# Shaping a minibinder against a RelE/ParE family toxin

The target is a bacterial type II toxin-antitoxin system RelE/ParE family toxin.

Target sequence: MLRWLDAALADLRAIKKYIAEENPDAARRVIASIRSETNILLNQSTIGRVGRIADTRELVMSQYPYIVAYRELNGEVQILAVVHTSRRWPEQLAKTKK

Starting binder: EEEEEEEEEEEEARRFARGAVRYMKEKGMSPEEAQKEKERRARRAYERAVRDGEKSETDALVLQIRIYQALDIMLARASQ

The two are predicted to dock like this:
């Protein structure tokens, strides 16, 4: 079972809002991609790497500079937060116009 | 980034991050020192929230992650 905590849903809303100010279609694609890839954890909860925060794992998004922080607790995968990477912005989005 | 619509939890993490960045800039921390300070501050926020009974373990873990994230963004922009 996979559960999105309220905080993680808030992260998605903030990401969508931030990107949509520049490109509403990109915002929708980013959110859809994050949700789609995160659903893989339903069957493969160990596919993410050990997270920087104790007792968490991180699923790195393949196309966008986001990491899904999650943990498995009592047979449930809990999505704790969606954060972006500070090290390598995606090549496609590295220089968004301001 | 308007304050009038910000989520309470998200704003808490951003407030932590702004204070930490100000401190790191005042101390003239290297990127490596700033990285360690980021990790320490995020962990301390978790520990205090759980220890003081202010947040559940889960909520404190989310707070730790959010502080880490806010600092990553702010420090990345400062280095660019």
């Amino acid at each position: 079972m996979l559960r999105w905590l309220d905080a993680a849903l808030a992260d998605l809303r903030a990401i969508k809002k931030y990107i949509a100010e520049e490109n509403p279609d990109a915002a929708r694609r980013v959110i859809a991609s994050i949700r789609s890839e995160t659903n893989i954890l339903l069957n493969q909860s160990t596919i993410g790497r050990v997270g920087r925060i104790a007792d968490t794992r991180e699923l790195v998004m393949s196309q966008y500079p986001y990491i899904v922080a999650y943990r498995e607790l009592n047979g449930e995968v809990q999505i704790l937060a969606v954060v972006h990477t500070s090290r390598r912005w995606p090549e496609q989005l590295a220089k968004t116009k301001k | 980034e308007e304050e009038e619509e910000e989520e309470e939890e998200e704003e808490e993490a951003r407030r932590f991050a702004r204070g930490a960045v100000r401190y790191m800039k005042e101390k003239g921390m290297s990127p490596e020192e700033a990285q360690k300070e980021k990790e320490r501050r995020a962990r301390r926020a978790y520990e205090r929230a759980v220890r003081d009974g202010e947040k559940s373990e889960t909520d404190a873990l989310v707070l730790q992650i959010r502080i880490y994230q806010a600092l990553d963004i702010m420090l990345a922009r400062a280095s660019q």

All structures here are computer models, and every effect on binding is predicted from them rather than measured.

## Helix 3 and the target surface from I53 to S86

Predicted binding with E7I+I65M+Y68T+I73Q worsens. In the starting binder, I65 rests on target I53, A69 and L80, and Y68 lies against target R52 and I53. Binder I73 only grazes target H84, and E7 has no regular partner. The mutant cannot be placed reliably, so disturbed packing at 65 and 68 is only a guess. The starting binder remains the parent.

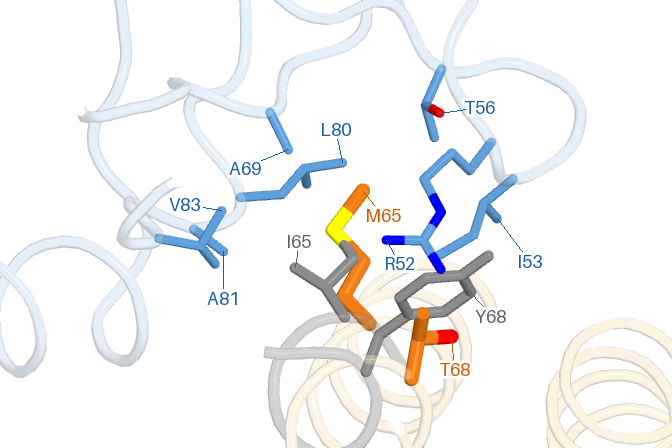
I65M and Y68T, with old side chains in gray and new ones in orange, beside target residues including R52, I53, A69 and L80 in blue. These views use one predicted model apiece and draw its polar contacts as dashes; the text goes by what most predictions agree on, which may be fewer bonds.

I'd call E6I+V62I a predicted winner for binding the target. On binder helix 1, E6 has no lasting contact, whereas I6 reaches target A10. On helix 3, I62 meets target A7 and L80 as valine does, with one more carbon. Either substitution could bury more nonpolar surface, and both pass into the new parent.

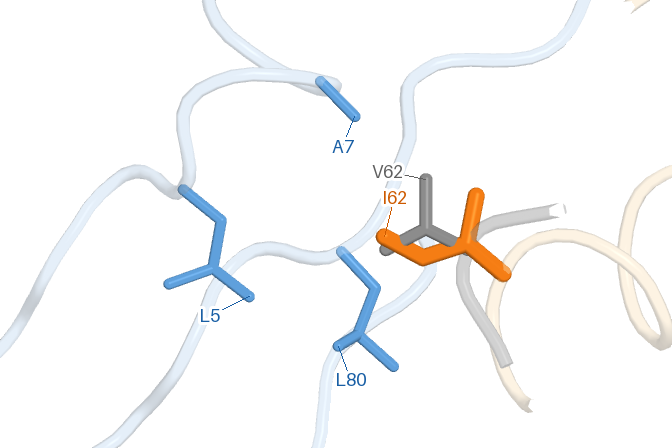
V62I beside target L5, A7 and L80.

With I73N, binding is probably much improved. Where isoleucine merely brushes target H84, asparagine hydrogen-bonds to the backbone of target H84 and S86 and fits against T85 and S86. Binder Q69 and D72 also settle against target T85 and R87, respectively. The likely explanation is that exposed backbone needs a polar partner, which an amide provides and a hydrocarbon cannot. N73 is carried forward.

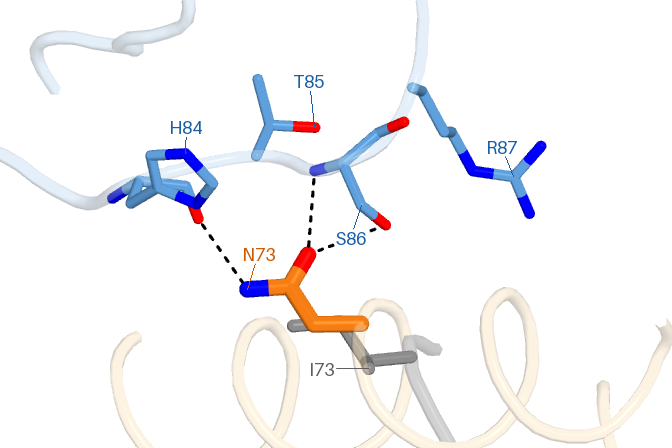
I73N beside target H84, T85, S86 and R87.

The F16I+K25V+Q35E+Q64A mutant's affinity probably rises above the parent's. Only position 64 consistently touches the target, meeting its I53 both before and after. A methyl group may suit that nonpolar neighbour better than a long amide, but the contacts don't show which substitution helps. All four are kept.

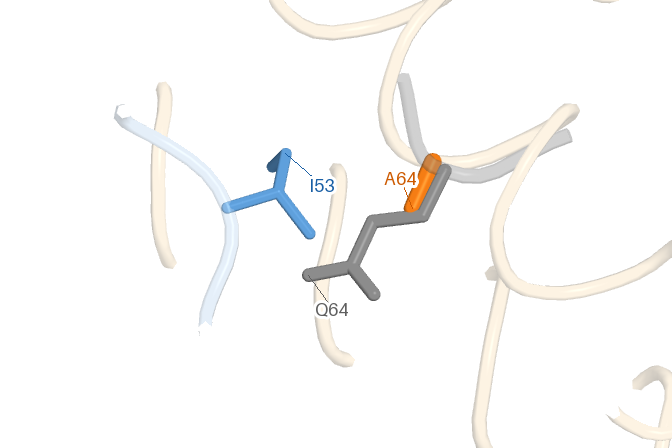
Q64A beside target I53.

## Around the target's R52, R71 and R87

Once M24E+E39R+Y68L+Q69K is in the sequence, computed affinity is far lower, so the parent stays. Binder L68 still meets target R52 and I53, and position 24 stays out of contact. K69 keeps target V83 but gives up glutamine's hydrogen bond to target R52 and its packing against H84 and T85. Binder R39 brings a like charge up to target R52, and binder D72 loses target R87. I suspect added positive charge suits this arginine-rich area poorly, despite new salt bridges elsewhere.

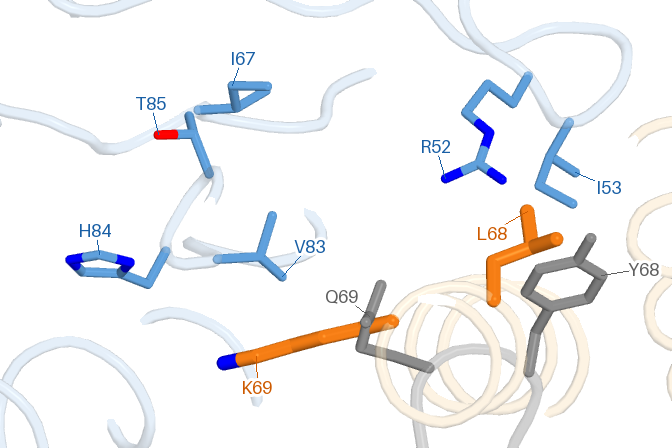
Q69K and Y68L near target R52, I53, V83, H84 and T85.

The predicted effect of E2D+E10D+T58M+Y68L on binding is a large reduction, and the mutant is dropped. Methionine lacks the hydroxyl with which binder T58 can hydrogen-bond to target R71, and leucine removes the ring beside target R52 and I53. The aspartates preserve negative charges that, in the parent, sit near target D6 and D11. With no dependable model of this complex, the cause stays open.

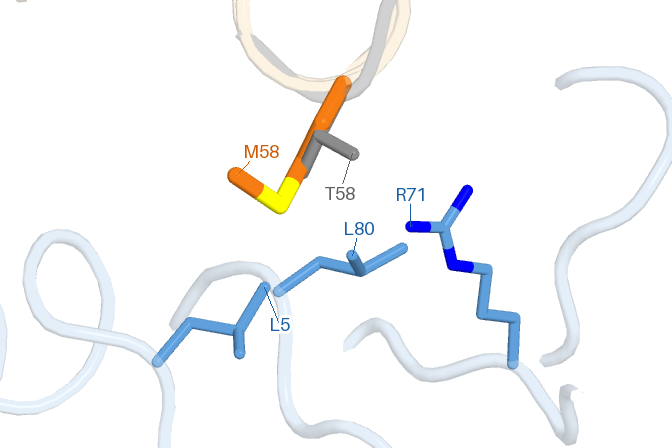
T58M, overlaid on the parent's pose, with target L5, R71 and L80.

Modelled binding with Y68W alone worsens. Tryptophan covers target R52 and I53 just as tyrosine does, but the salt bridge from binder D72 to target R52 disappears. The larger ring may disturb how that arginine sits. Tyrosine stays.

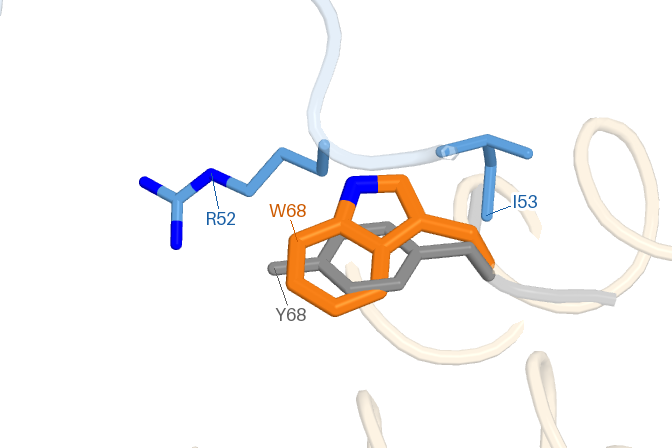
Y68W beside target R52 and I53.

I'd call K38E+T58Q+Q69W+N73Y a heavy loser for predicted binding, and none of it is kept. Some contacts look attractive: binder E38 pairs with target R87, and W69 spreads over target E58, I67, V83, T85 and W89. However, Y73 forfeits the backbone hydrogen bonds to target H84 and S86, Q58 loses the bond to target R71, and D72 no longer pairs with target R52. These polar losses plausibly outweigh the gains.

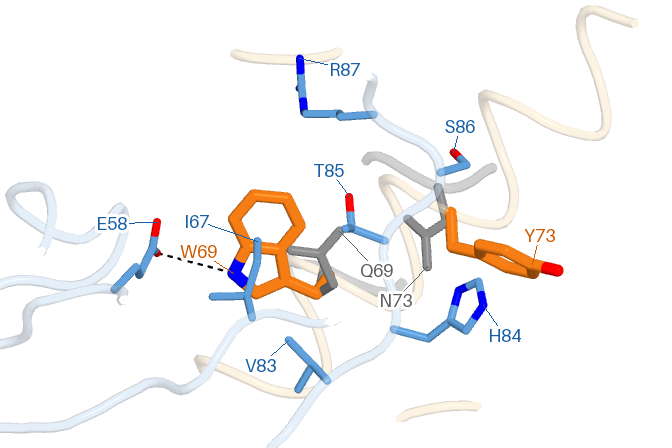
Q69W and N73Y near target E58, I67, V83, H84 and S86.

With D72M, binding is probably severely compromised. The parent's aspartate forms salt bridges with target R52 and R87, while methionine only skims target R52 and S86. This lone substitution argues for a negative charge beside those arginines, and D72 is retained.

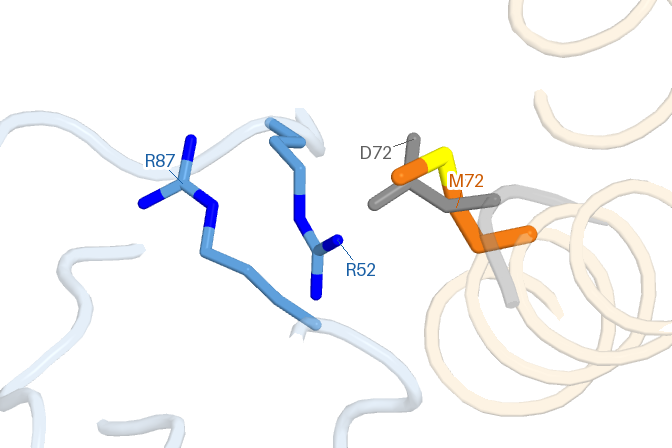
D72M beside target R52 and R87.

The E2L+I65V+Y68R+D72P mutant's affinity probably sinks far below the parent's, so it is set aside. Binder V65 no longer reaches target L80, R68 puts positive charge against target R52, and L2 finds no steady partner. P72 loses both salt bridges and may distort the helix, which would fit binder N73 losing its hold on target H84 and T85.

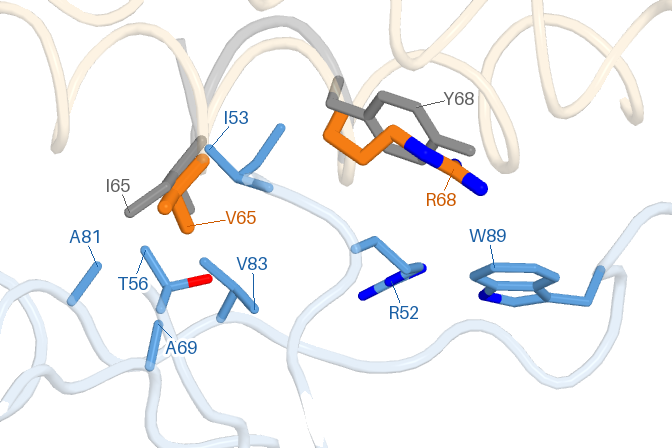
I65V and Y68R near target R52, I53, A69 and V83.

## The nonpolar patch around the target's L80

Once E2M+L61G+I62H+Q69H is in place, expected affinity is lower, and the parent stands. Glycine removes the leucine's packing against target T56, R71 and L80, and binder T58 loses its bond to target R71. In exchange, M2 touches target D6 and A10, while H62 and H69 hydrogen-bond to target D11 and E58, respectively. These additions apparently fail to make up the loss.

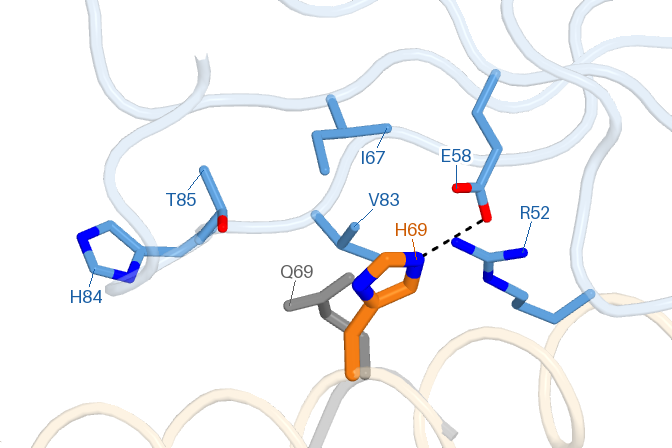
Q69H near target R52, E58, I67 and V83.

The computed effect of I62W on binding is a steep reduction. Isoleucine fits against target A7 and L80, whereas the mutant finds no convincing binding arrangement. An indole is probably too bulky for that space, and I62 remains.

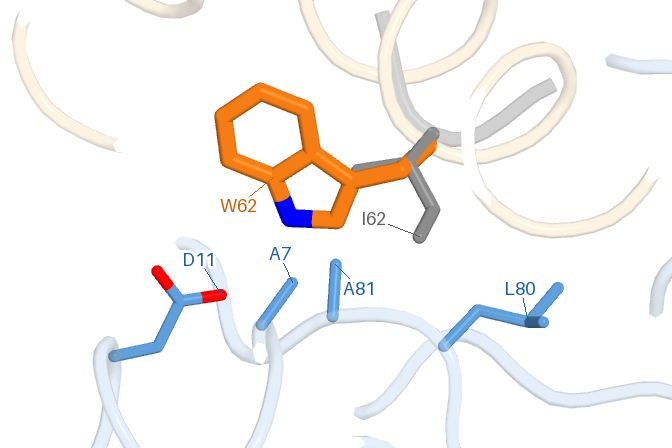
I62W beside target A7, D11, L80 and A81.

Predicted binding with I65L worsens sharply. Leucine touches the same target residues, I53, A69 and L80, yet the binder shifts. Its Q69 lets go of target R52 and T85, and its D72 loses the salt bridge to target R87. Since these side chains are isomers, I infer that the branching at 65 helps seat the whole helix. Isoleucine is kept.

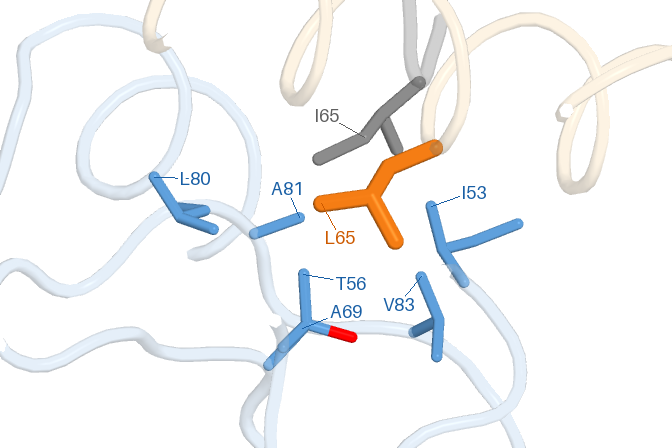
I65L near target I53, A69 and L80.

## The flanks at the target's D11 and V83 to R87

I'd call I6R+K38T+R66E+D72V a predicted loser by a wide margin, and it is discarded. It reverses the charge that pairs binder R66 with target D11, removes the acid serving target R52 and R87, and puts a charge where I6 meets target A10. Removing binder K38 from beside target R87 might ease repulsion, but the mutant's placement is too uncertain to check any of this.

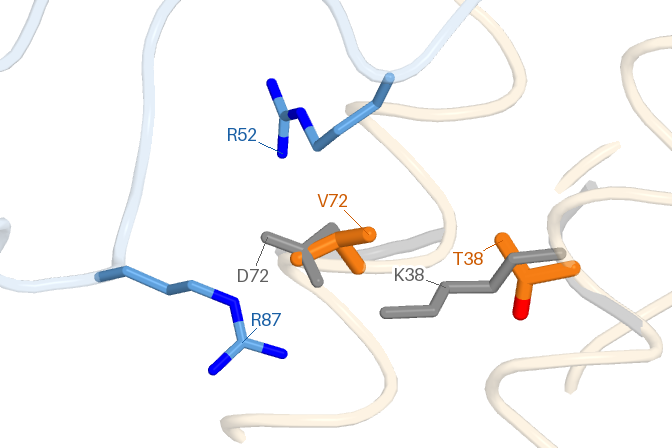
D72V and K38T, overlaid on the parent's pose, with target R52 and R87.

With E3R+I6L+R66S+Y68W, binding is probably badly compromised, and the parent is unchanged. No trustworthy pose emerges. Serine cannot replace binder R66's salt bridge to target D11, and Y68W is already unfavourable alone. The helix 1 substitutions, at positions near target R13 and A10, cannot be judged separately.

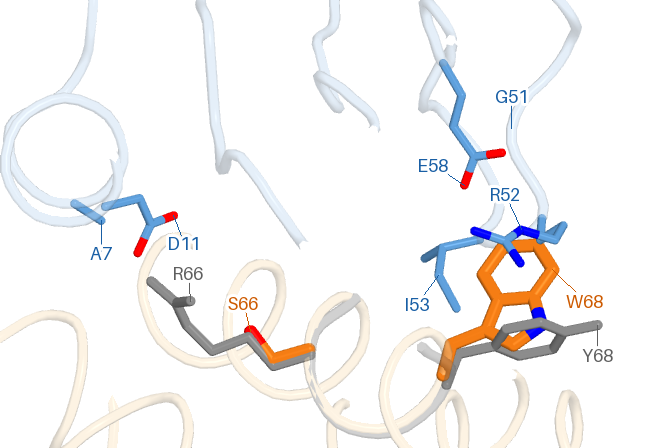
Y68W and R66S, overlaid on the parent's pose, with target A7, D11, R52 and I53.

The I6A+N73V mutant's affinity probably falls below the parent's, so neither substitution is adopted. Binder A6 hardly reaches target A10. V73 loses the backbone hydrogen bonds to target H84 and S86, while binder Q69 and D72 come away from target T85 and R87. This roughly reverses I73N, suggesting that asparagine also steadies its neighbours.

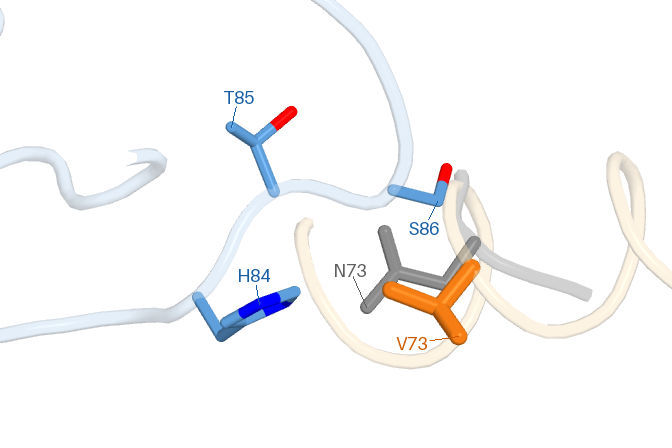
N73V beside target H84, T85 and S86.

Once E1S+E39Q+R43E+Q69F is in the sequence, predicted affinity is higher, and all four are kept. Binder F69 retains target V83 and trades glutamine's contacts with target R52, H84 and T85 for packing against target E58 and I67. Binder Y68 gains a hydrogen bond to target R52, although D72 loses that arginine and N73 packs less against target S86. Binder Q39 only grazes target R52, and S1 and E43 have no steady partners. The phenyl ring is the likeliest contributor, but it is never tested alone.

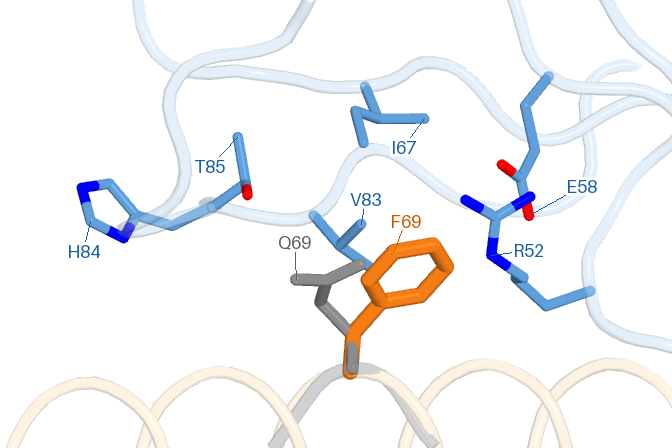
Q69F near target R52, E58, I67 and V83.

## The interface as a whole

The best design carries E1S+E6I+F16I+K25V+Q35E+E39Q+R43E+V62I+Q64A+Q69F+I73N. Its interface is modelled with confidence, and it is predicted to bind far better than the starting binder.

Final binder: SEEEEIEEEEEEARRIARGAVRYMVEKGMSPEEAEKEKQRRAERAYERAVRDGEKSETDALILAIRIYFALDNMLARASQ

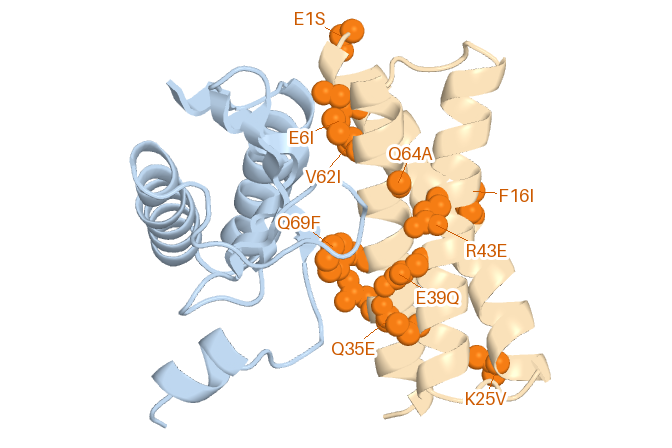
The final complex, with the target in pale blue, the binder in pale orange and side chains that differ from the start as orange spheres.

The predictions favor a closely fitted nonpolar face on binder helix 3. L61, I62 and I65 gather around target L80, A64 meets target I53, and F69 covers target I67 and V83. From helix 1, binder I6 adds packing against target A7 and A10.

Around that face, they favor matched polar partners: an amide at 73 for the backbone of target H84 and S86, an acid at 72 for target R87, and tyrosine at 68 for target R52. Binder T58 and R66 pair with target R71 and D11, though their support comes only from combined mutants.

They argue against tryptophan at 62 or 68, leucine at 65, nonpolar side chains at 72 or 73 and, less certainly, added positive charge near target R52.